# Side-chain substitutions in a nanobody modelled against a DUF5666 protein

The target is a DUF5666 domain-containing protein from Sphingomonadaceae.

Target sequence, possibly one domain of the protein: MKFKTLSIALALIATPALAHGDDKPRHGGQVVEVGETVFELVRAPAGVSLYVMEDGDEVPAAGMMGKLFVTTGAQRSEIVLTPAAKNQFVAKGAKIAVGSKVGVLLIDRKTQARQTATFAVK

Starting nanobody, numbered sequentially along the chain: QVQLQESGGGLVQPGGSLRLSCAASGRLFNVINRSWFRQAPGKEREFVATALTGEDITFYADSVQGRFTVSRDNAKNTVYLQMNSLKPEDTAVYYCAIAKVDSSGKYYLYWGQGTQVTVSS

None of these binders has been made or assayed, and every structure and effect on binding is a computed prediction.

## 1. Leu52→Tyr

Leu52, in the binder's CDR2, packs against target Leu105 and Arg114. Replacing it with tyrosine is predicted to impair binding severely. The mutant has no reliable placement on the target, perhaps because a rigid phenolic ring cannot fit where the smaller leucine sits. The starting design remains the running best.

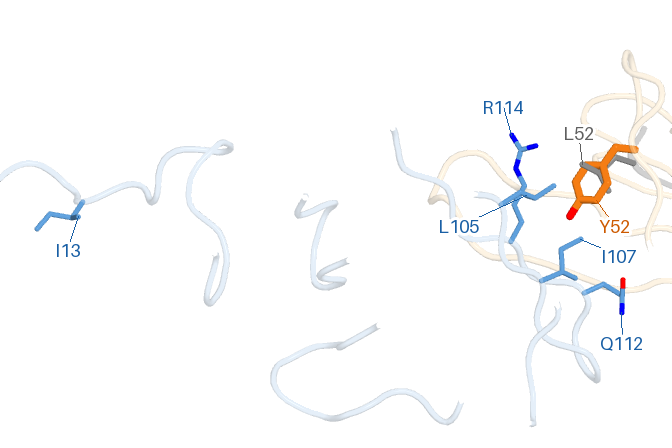
Leu52→Tyr near target Ile13, Leu105, Ile107, Gln112 and Arg114, with the old side chain gray, the new one orange and target residues blue. Dashes in these pictures mark polar contacts in a single prediction; the discussion ignores those that don't recur across predictions.

## 2. Gly54→Asp

Gly54, also in CDR2, makes no consistent contact with the target. The aspartate mutant is expected to be a much stronger binder. Its carboxylate forms a salt bridge with target Arg114, and this added charge pairing probably accounts for the gain. The mutant becomes the running best.

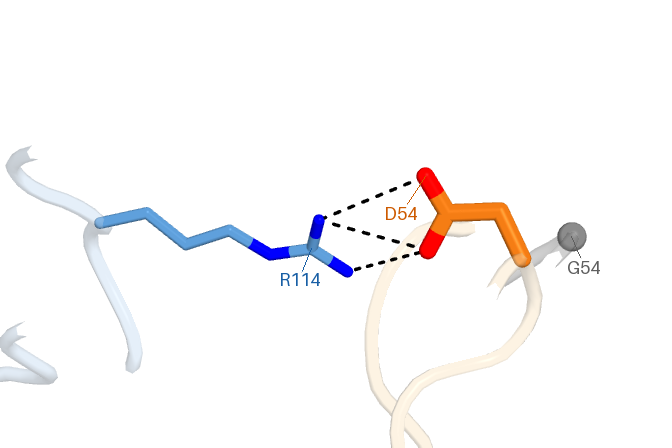
Gly54→Asp beside target Arg114.

## 3. Leu52→Trp and Tyr107→Trp

In the running best, Leu52 rests against target Arg114, while Tyr107 in CDR3 packs on target Ala113 and hydrogen-bonds to the Arg114 backbone. The double mutant is far less likely to bind, by the model, and is not kept. No dependable complex emerges. Crowding at position 52 would agree with the tyrosine result, but the two substitutions cannot be judged separately.

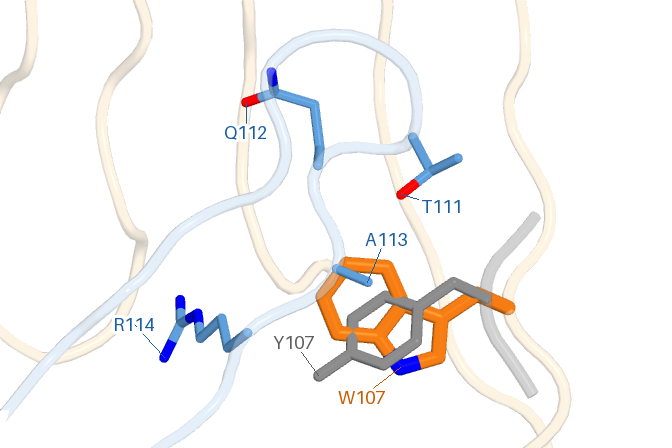
Tyr107→Trp laid onto the earlier pose, with target Thr111, Gln112, Ala113 and Arg114.

## 4. Ile57→Ser

Ile57 of CDR2 lies against target Phe69 and Leu105, a hydrophobic patch on the strands. Serine here is predicted to be highly damaging, and isoleucine stays. The model cannot settle on a binding arrangement, which suggests that this particular design relies on the nonpolar packing that a small hydroxyl side chain gives up.

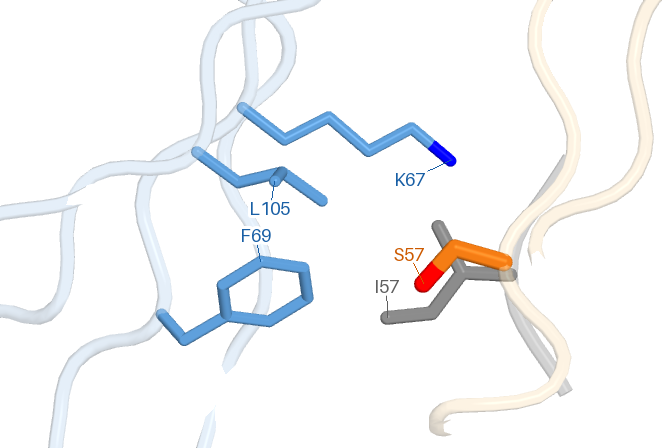
Ile57→Ser laid onto the earlier pose, with target Lys67, Phe69 and Leu105.

## 5. Phe59→Ile and Tyr107→Pro

Phe59 of CDR2 spreads across target Met65, Gly66, Lys67, Leu105 and Ile107, and Tyr107 engages target Ala113 and the Arg114 backbone. Together the substitutions are expected to give a much weaker binder, and neither is retained.

Ile59 no longer reaches target Gly66 or Lys67. Pro107 packs on target Thr111 and Ala113 but loses the hydrogen bond. Binder Ala99 also takes up a contact with target Gln112, while framework Phe37 leaves it. Either the reduced coverage at position 59 or the constrained proline could be responsible.

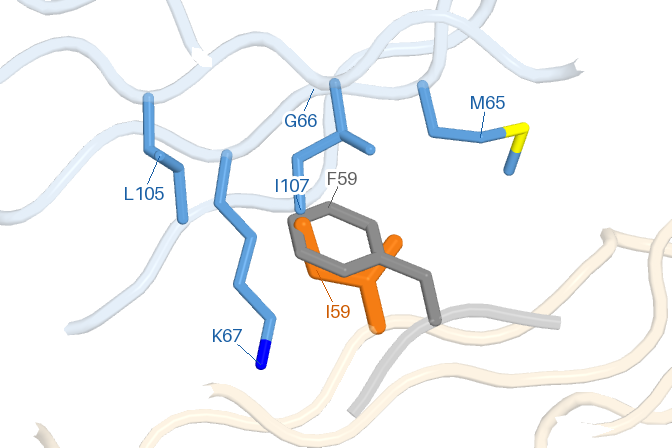
Phe59→Ile with target Met65, Gly66, Lys67, Leu105 and Ile107.

## 6. Tyr108→Val

Tyr108 in CDR3 has no persistent target contact. Valine is predicted to impair binding greatly, so the tyrosine is kept. The mutant cannot be placed with confidence, and direct contacts do not explain why. The ring may support the loop that presents its neighbours, Tyr107 and Leu109.

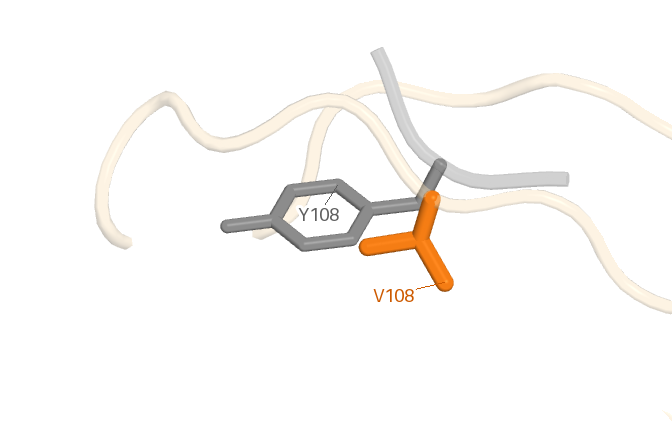
Tyr108→Val laid onto the earlier pose, with no target residue close enough to draw.

## 7. Tyr107→Gln

Here Tyr107, with its packing on target Ala113 and hydrogen bond to the Arg114 backbone, is changed alone. By the model, the mutant is less likely to bind, and it is set aside. Gln107 still touches Ala113 but lacks the hydrogen bond, and binder Glu55 replaces Asp54 as the salt-bridge partner of Arg114. A flexible amide seems to hold this stretch of the target less well than the tyrosine.

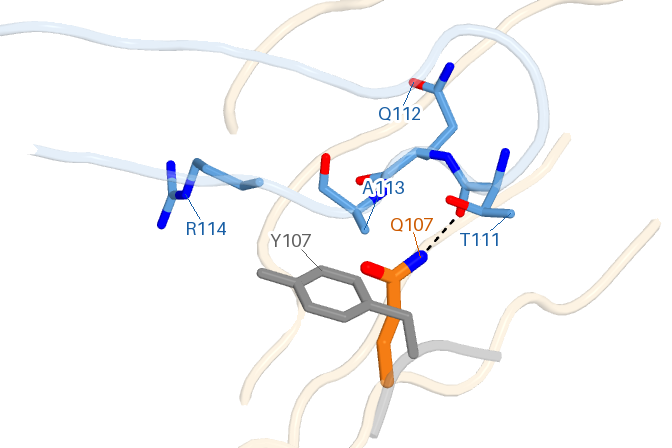
Tyr107→Gln with target Thr111, Gln112, Ala113 and Arg114.

## 8. Ile32→Leu and Asn33→Gln

In CDR1, the Ile32 backbone hydrogen-bonds to target Arg114. Asn33 bonds to Arg114 and to the backbone of target Gln112, against which it also packs. The pair of substitutions is predicted to impair binding and is dropped.

These hydrogen bonds survive, but Gln33 no longer packs on Gln112. The Asp54 salt bridge disappears, while another forms between binder Glu44 and target Lys110. The longer amide may disturb the arrangement around Arg114, although this mutant does not isolate its effect.

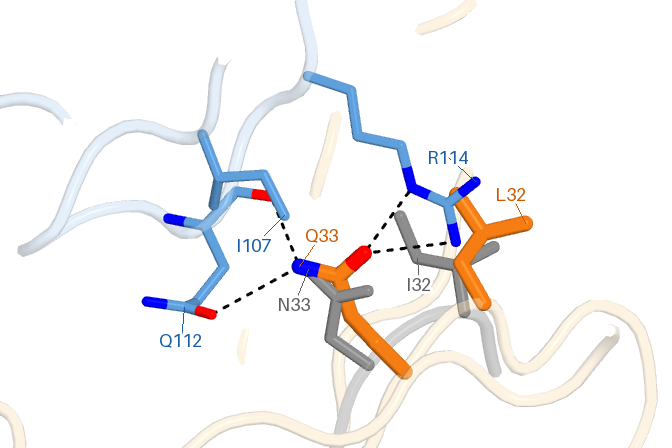
Asn33→Gln and Ile32→Leu with target Ile107, Gln112 and Arg114.

## 9. Asp54→Trp

Asp54 forms the salt bridge with target Arg114. With tryptophan in its place, the nanobody is expected to be a far weaker binder. Trp54 finds no stable contact, and the binder shifts on the target. As with glycine, the absence of a negative charge is a likely cause, and aspartate is retained.

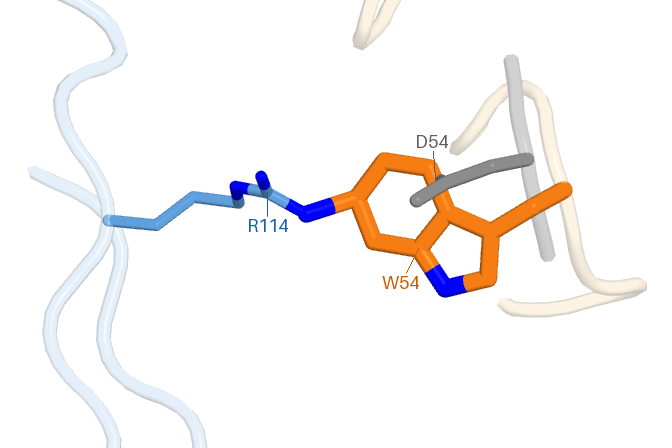
Asp54→Trp beside target Arg114.

## 10. Phe29→Ser and Ile32→Leu

Phe29 of CDR1 makes no regular target contact, and Ile32 bonds to target Arg114 through its backbone. This combination is predicted to be advantageous and becomes the running best, alongside Asp54.

Ser29 likewise stays clear of the target, Leu32 keeps the backbone bond, and Tyr107 gains packing on target Gln112. The benefit may arise indirectly, through the conformation of CDR1. Since Leu32 is compatible with a gain here, Gln33 becomes the likelier liability in mutant 8.

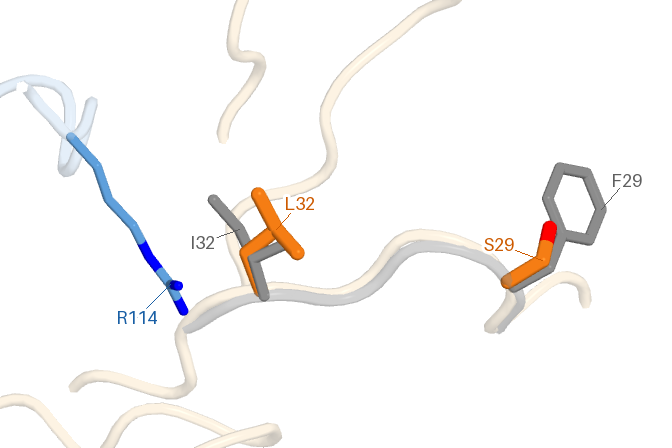
Ile32→Leu and Phe29→Ser with target Arg114, the old binder laid onto the new pose.

## 11. Ser35→Trp

Ser35 of CDR1 hydrogen-bonds to target Gln112, which binder Phe37, Phe47 and Thr50 also surround. Tryptophan is predicted to be severely damaging and is not adopted. No convincing complex is found, probably because the indole both removes the hydroxyl and fills the space that Gln112 occupies.

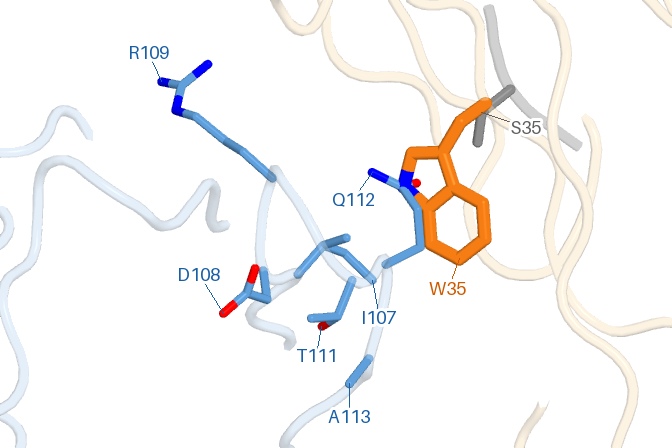
Ser35→Trp laid onto the earlier pose, with target Ile107, Asp108, Arg109, Thr111, Gln112 and Ala113.

## 12. Leu32→Ile

Leu32 contacts target Arg114 through a backbone hydrogen bond. Restoring isoleucine is predicted to leave binding essentially unchanged, and the running best keeps leucine. Ile32 preserves the bond and adds some packing on Arg114. Because this reversion leaves Ser29 in place, it points to Phe29→Ser as the main source of the gain in mutant 10.

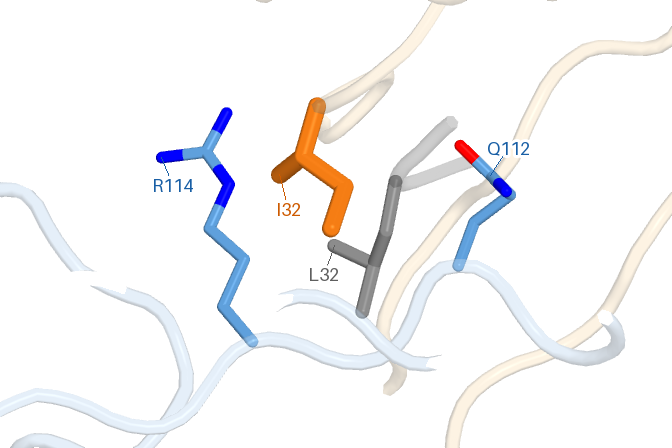
Leu32→Ile with target Gln112 and Arg114.

## 13. Leu109→Tyr

Leu109 in CDR3 packs against target Thr111 and Gln112. The tyrosine mutant is much less likely to bind, by the model, and leucine stays. Its position on the target is uncertain. The longer, flatter side chain may not fit against the target loop where it leads into Gln112.

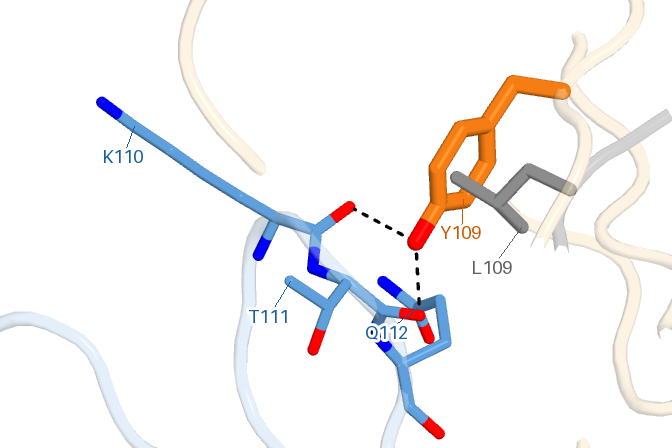
Leu109→Tyr with target Lys110, Thr111 and Gln112.

## 14. Leu32→Pro

Proline next replaces Leu32, whose backbone bonds to target Arg114. The substitution is predicted to be tolerated, without a gain that would displace the running best.

Pro32 has no lasting target contact, and Asn33 loses its interactions with target Gln112 and Arg114. Meanwhile Ser35 and Thr50 gain packing on Gln112, and Leu52 reaches target Ile107. This packing may offset the lost hydrogen bonds, which are apparently not indispensable.

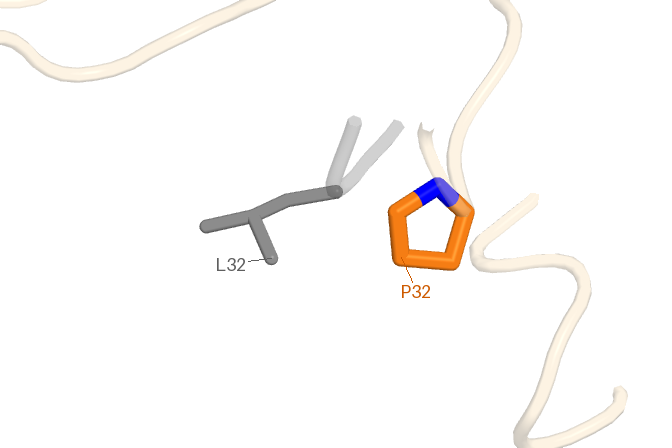
Leu32→Pro with the old binder laid onto the new pose and no target residue close enough to draw.

## 15. Leu32→Gln

The same leucine, with its backbone bond to target Arg114, is now exchanged for glutamine. This is predicted to improve binding, and Gln32 joins Ser29 and Asp54 in the running best. The backbone bond persists and no new contact appears, so the contacts leave the gain unexplained. A polar side chain may suit a partly exposed position better than leucine, isoleucine or proline.

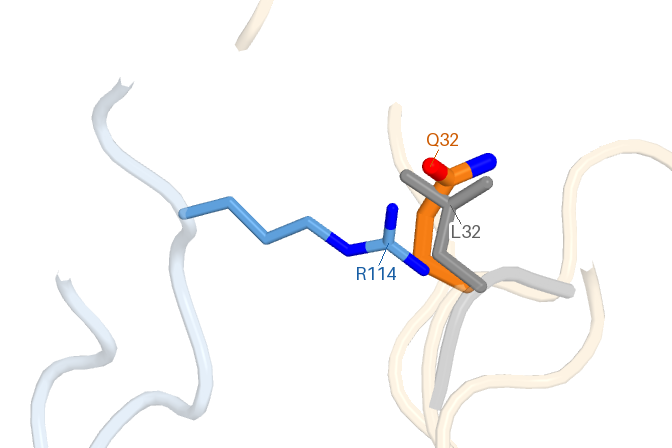
Leu32→Gln beside target Arg114.

## 16. Ile57→Ser

Ile57 still packs on target Phe69 and Leu105, but the binder now carries Ser29 and Gln32. In this background, serine is predicted to be tolerated with no clear advantage, so isoleucine remains.

Ser57 touches Phe69 and hydrogen-bonds to target Lys67 and Glu78. Leu52 moves from target Arg114 to Leu105, and Asn33 and Tyr107 stop packing on target Gln112. The contrast with mutant 4 suggests that the altered CDR1 lets the complex persist while polar contacts replace some hydrophobic ones.

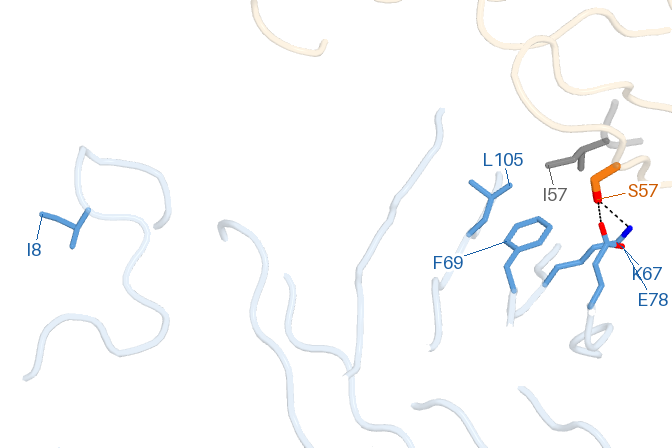
Ile57→Ser with target Ile8, Lys67, Phe69, Glu78 and Leu105.

## 17. Ser29→Glu

Ser29 has no steady partner on the target. The glutamate mutant is expected to bind about as well as the running best, which is left unchanged. Glu29 makes no steady contact either. Two quite different polar residues thus behave alike, suggesting that removing phenylalanine matters more than any property peculiar to serine.

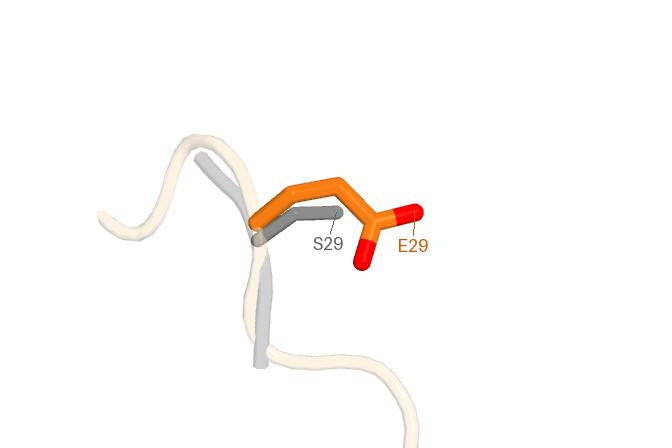
Ser29→Glu, with no target residue close enough to draw.

## 18. Glu55→Ile

In the running best, Glu55 of CDR2 hydrogen-bonds to target Thr5 and packs on target Leu6, near the N terminus. Isoleucine is predicted to impair binding and is not carried forward. Ile55 keeps neither contact, probably because it is shorter and has no side-chain hydrogen-bond acceptor.

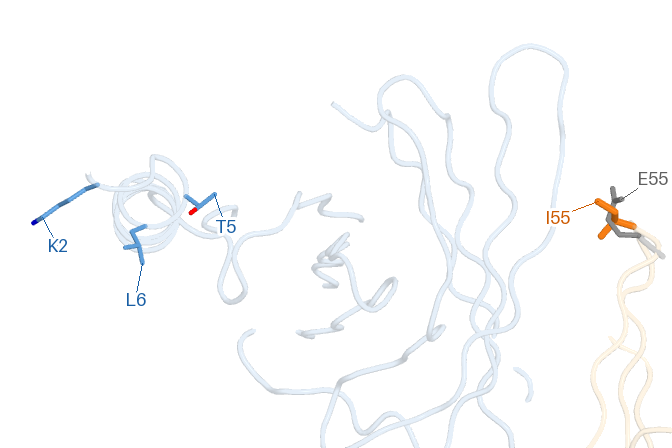
Glu55→Ile with target Lys2, Thr5 and Leu6.

## What the predictions favor against this target

The best design overall is mutant 15, which carries Phe29→Ser, Ile32→Gln and Gly54→Asp. It has a confidently modelled interface and is expected to be a much stronger binder than the starting nanobody.

Final sequence: QVQLQESGGGLVQPGGSLRLSCAASGRLSNVQNRSWFRQAPGKEREFVATALTDEDITFYADSVQGRFTVSRDNAKNTVYLQMNSLKPEDTAVYYCAIAKVDSSGKYYLYWGQGTQVTVSS

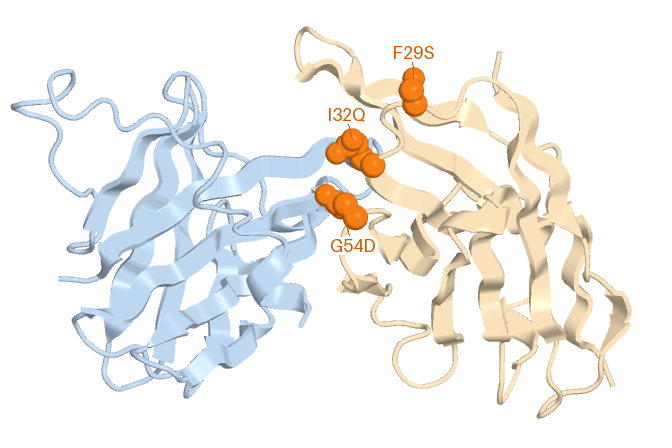
The final complex, with the target pale blue, the binder pale orange and side chains that differ from the start shown as orange spheres.

The modelled interface centres on target Gln112 and Arg114. Around Gln112, the predictions favor small polar binder residues (Asn33, Ser35 and Thr50) bordered by nonpolar Phe37, Phe47 and Leu109. For Arg114 they favor an acidic partner, Asp54, with Leu52 and Tyr107 packed alongside.

On the neighbouring strands, binder Phe59 covers the surface from target Met65 to Lys67 and across to Leu105 and Ile107, while the Thr58 backbone bonds to Lys67. Binder Ile57 suits target Phe69 and Leu105, although serine is tolerated with the altered CDR1. At the periphery, the predictions favor glutamate at binder position 55, facing target Thr5, and polar residues at 29 and 32.

The substitutions to avoid, by the model, are large aromatics at binder positions 35, 52 and 109, loss of the charge at 54, and isoleucine at 55. Both Tyr107 and Tyr108 are best retained, even though Tyr108 makes no steady contact with the target.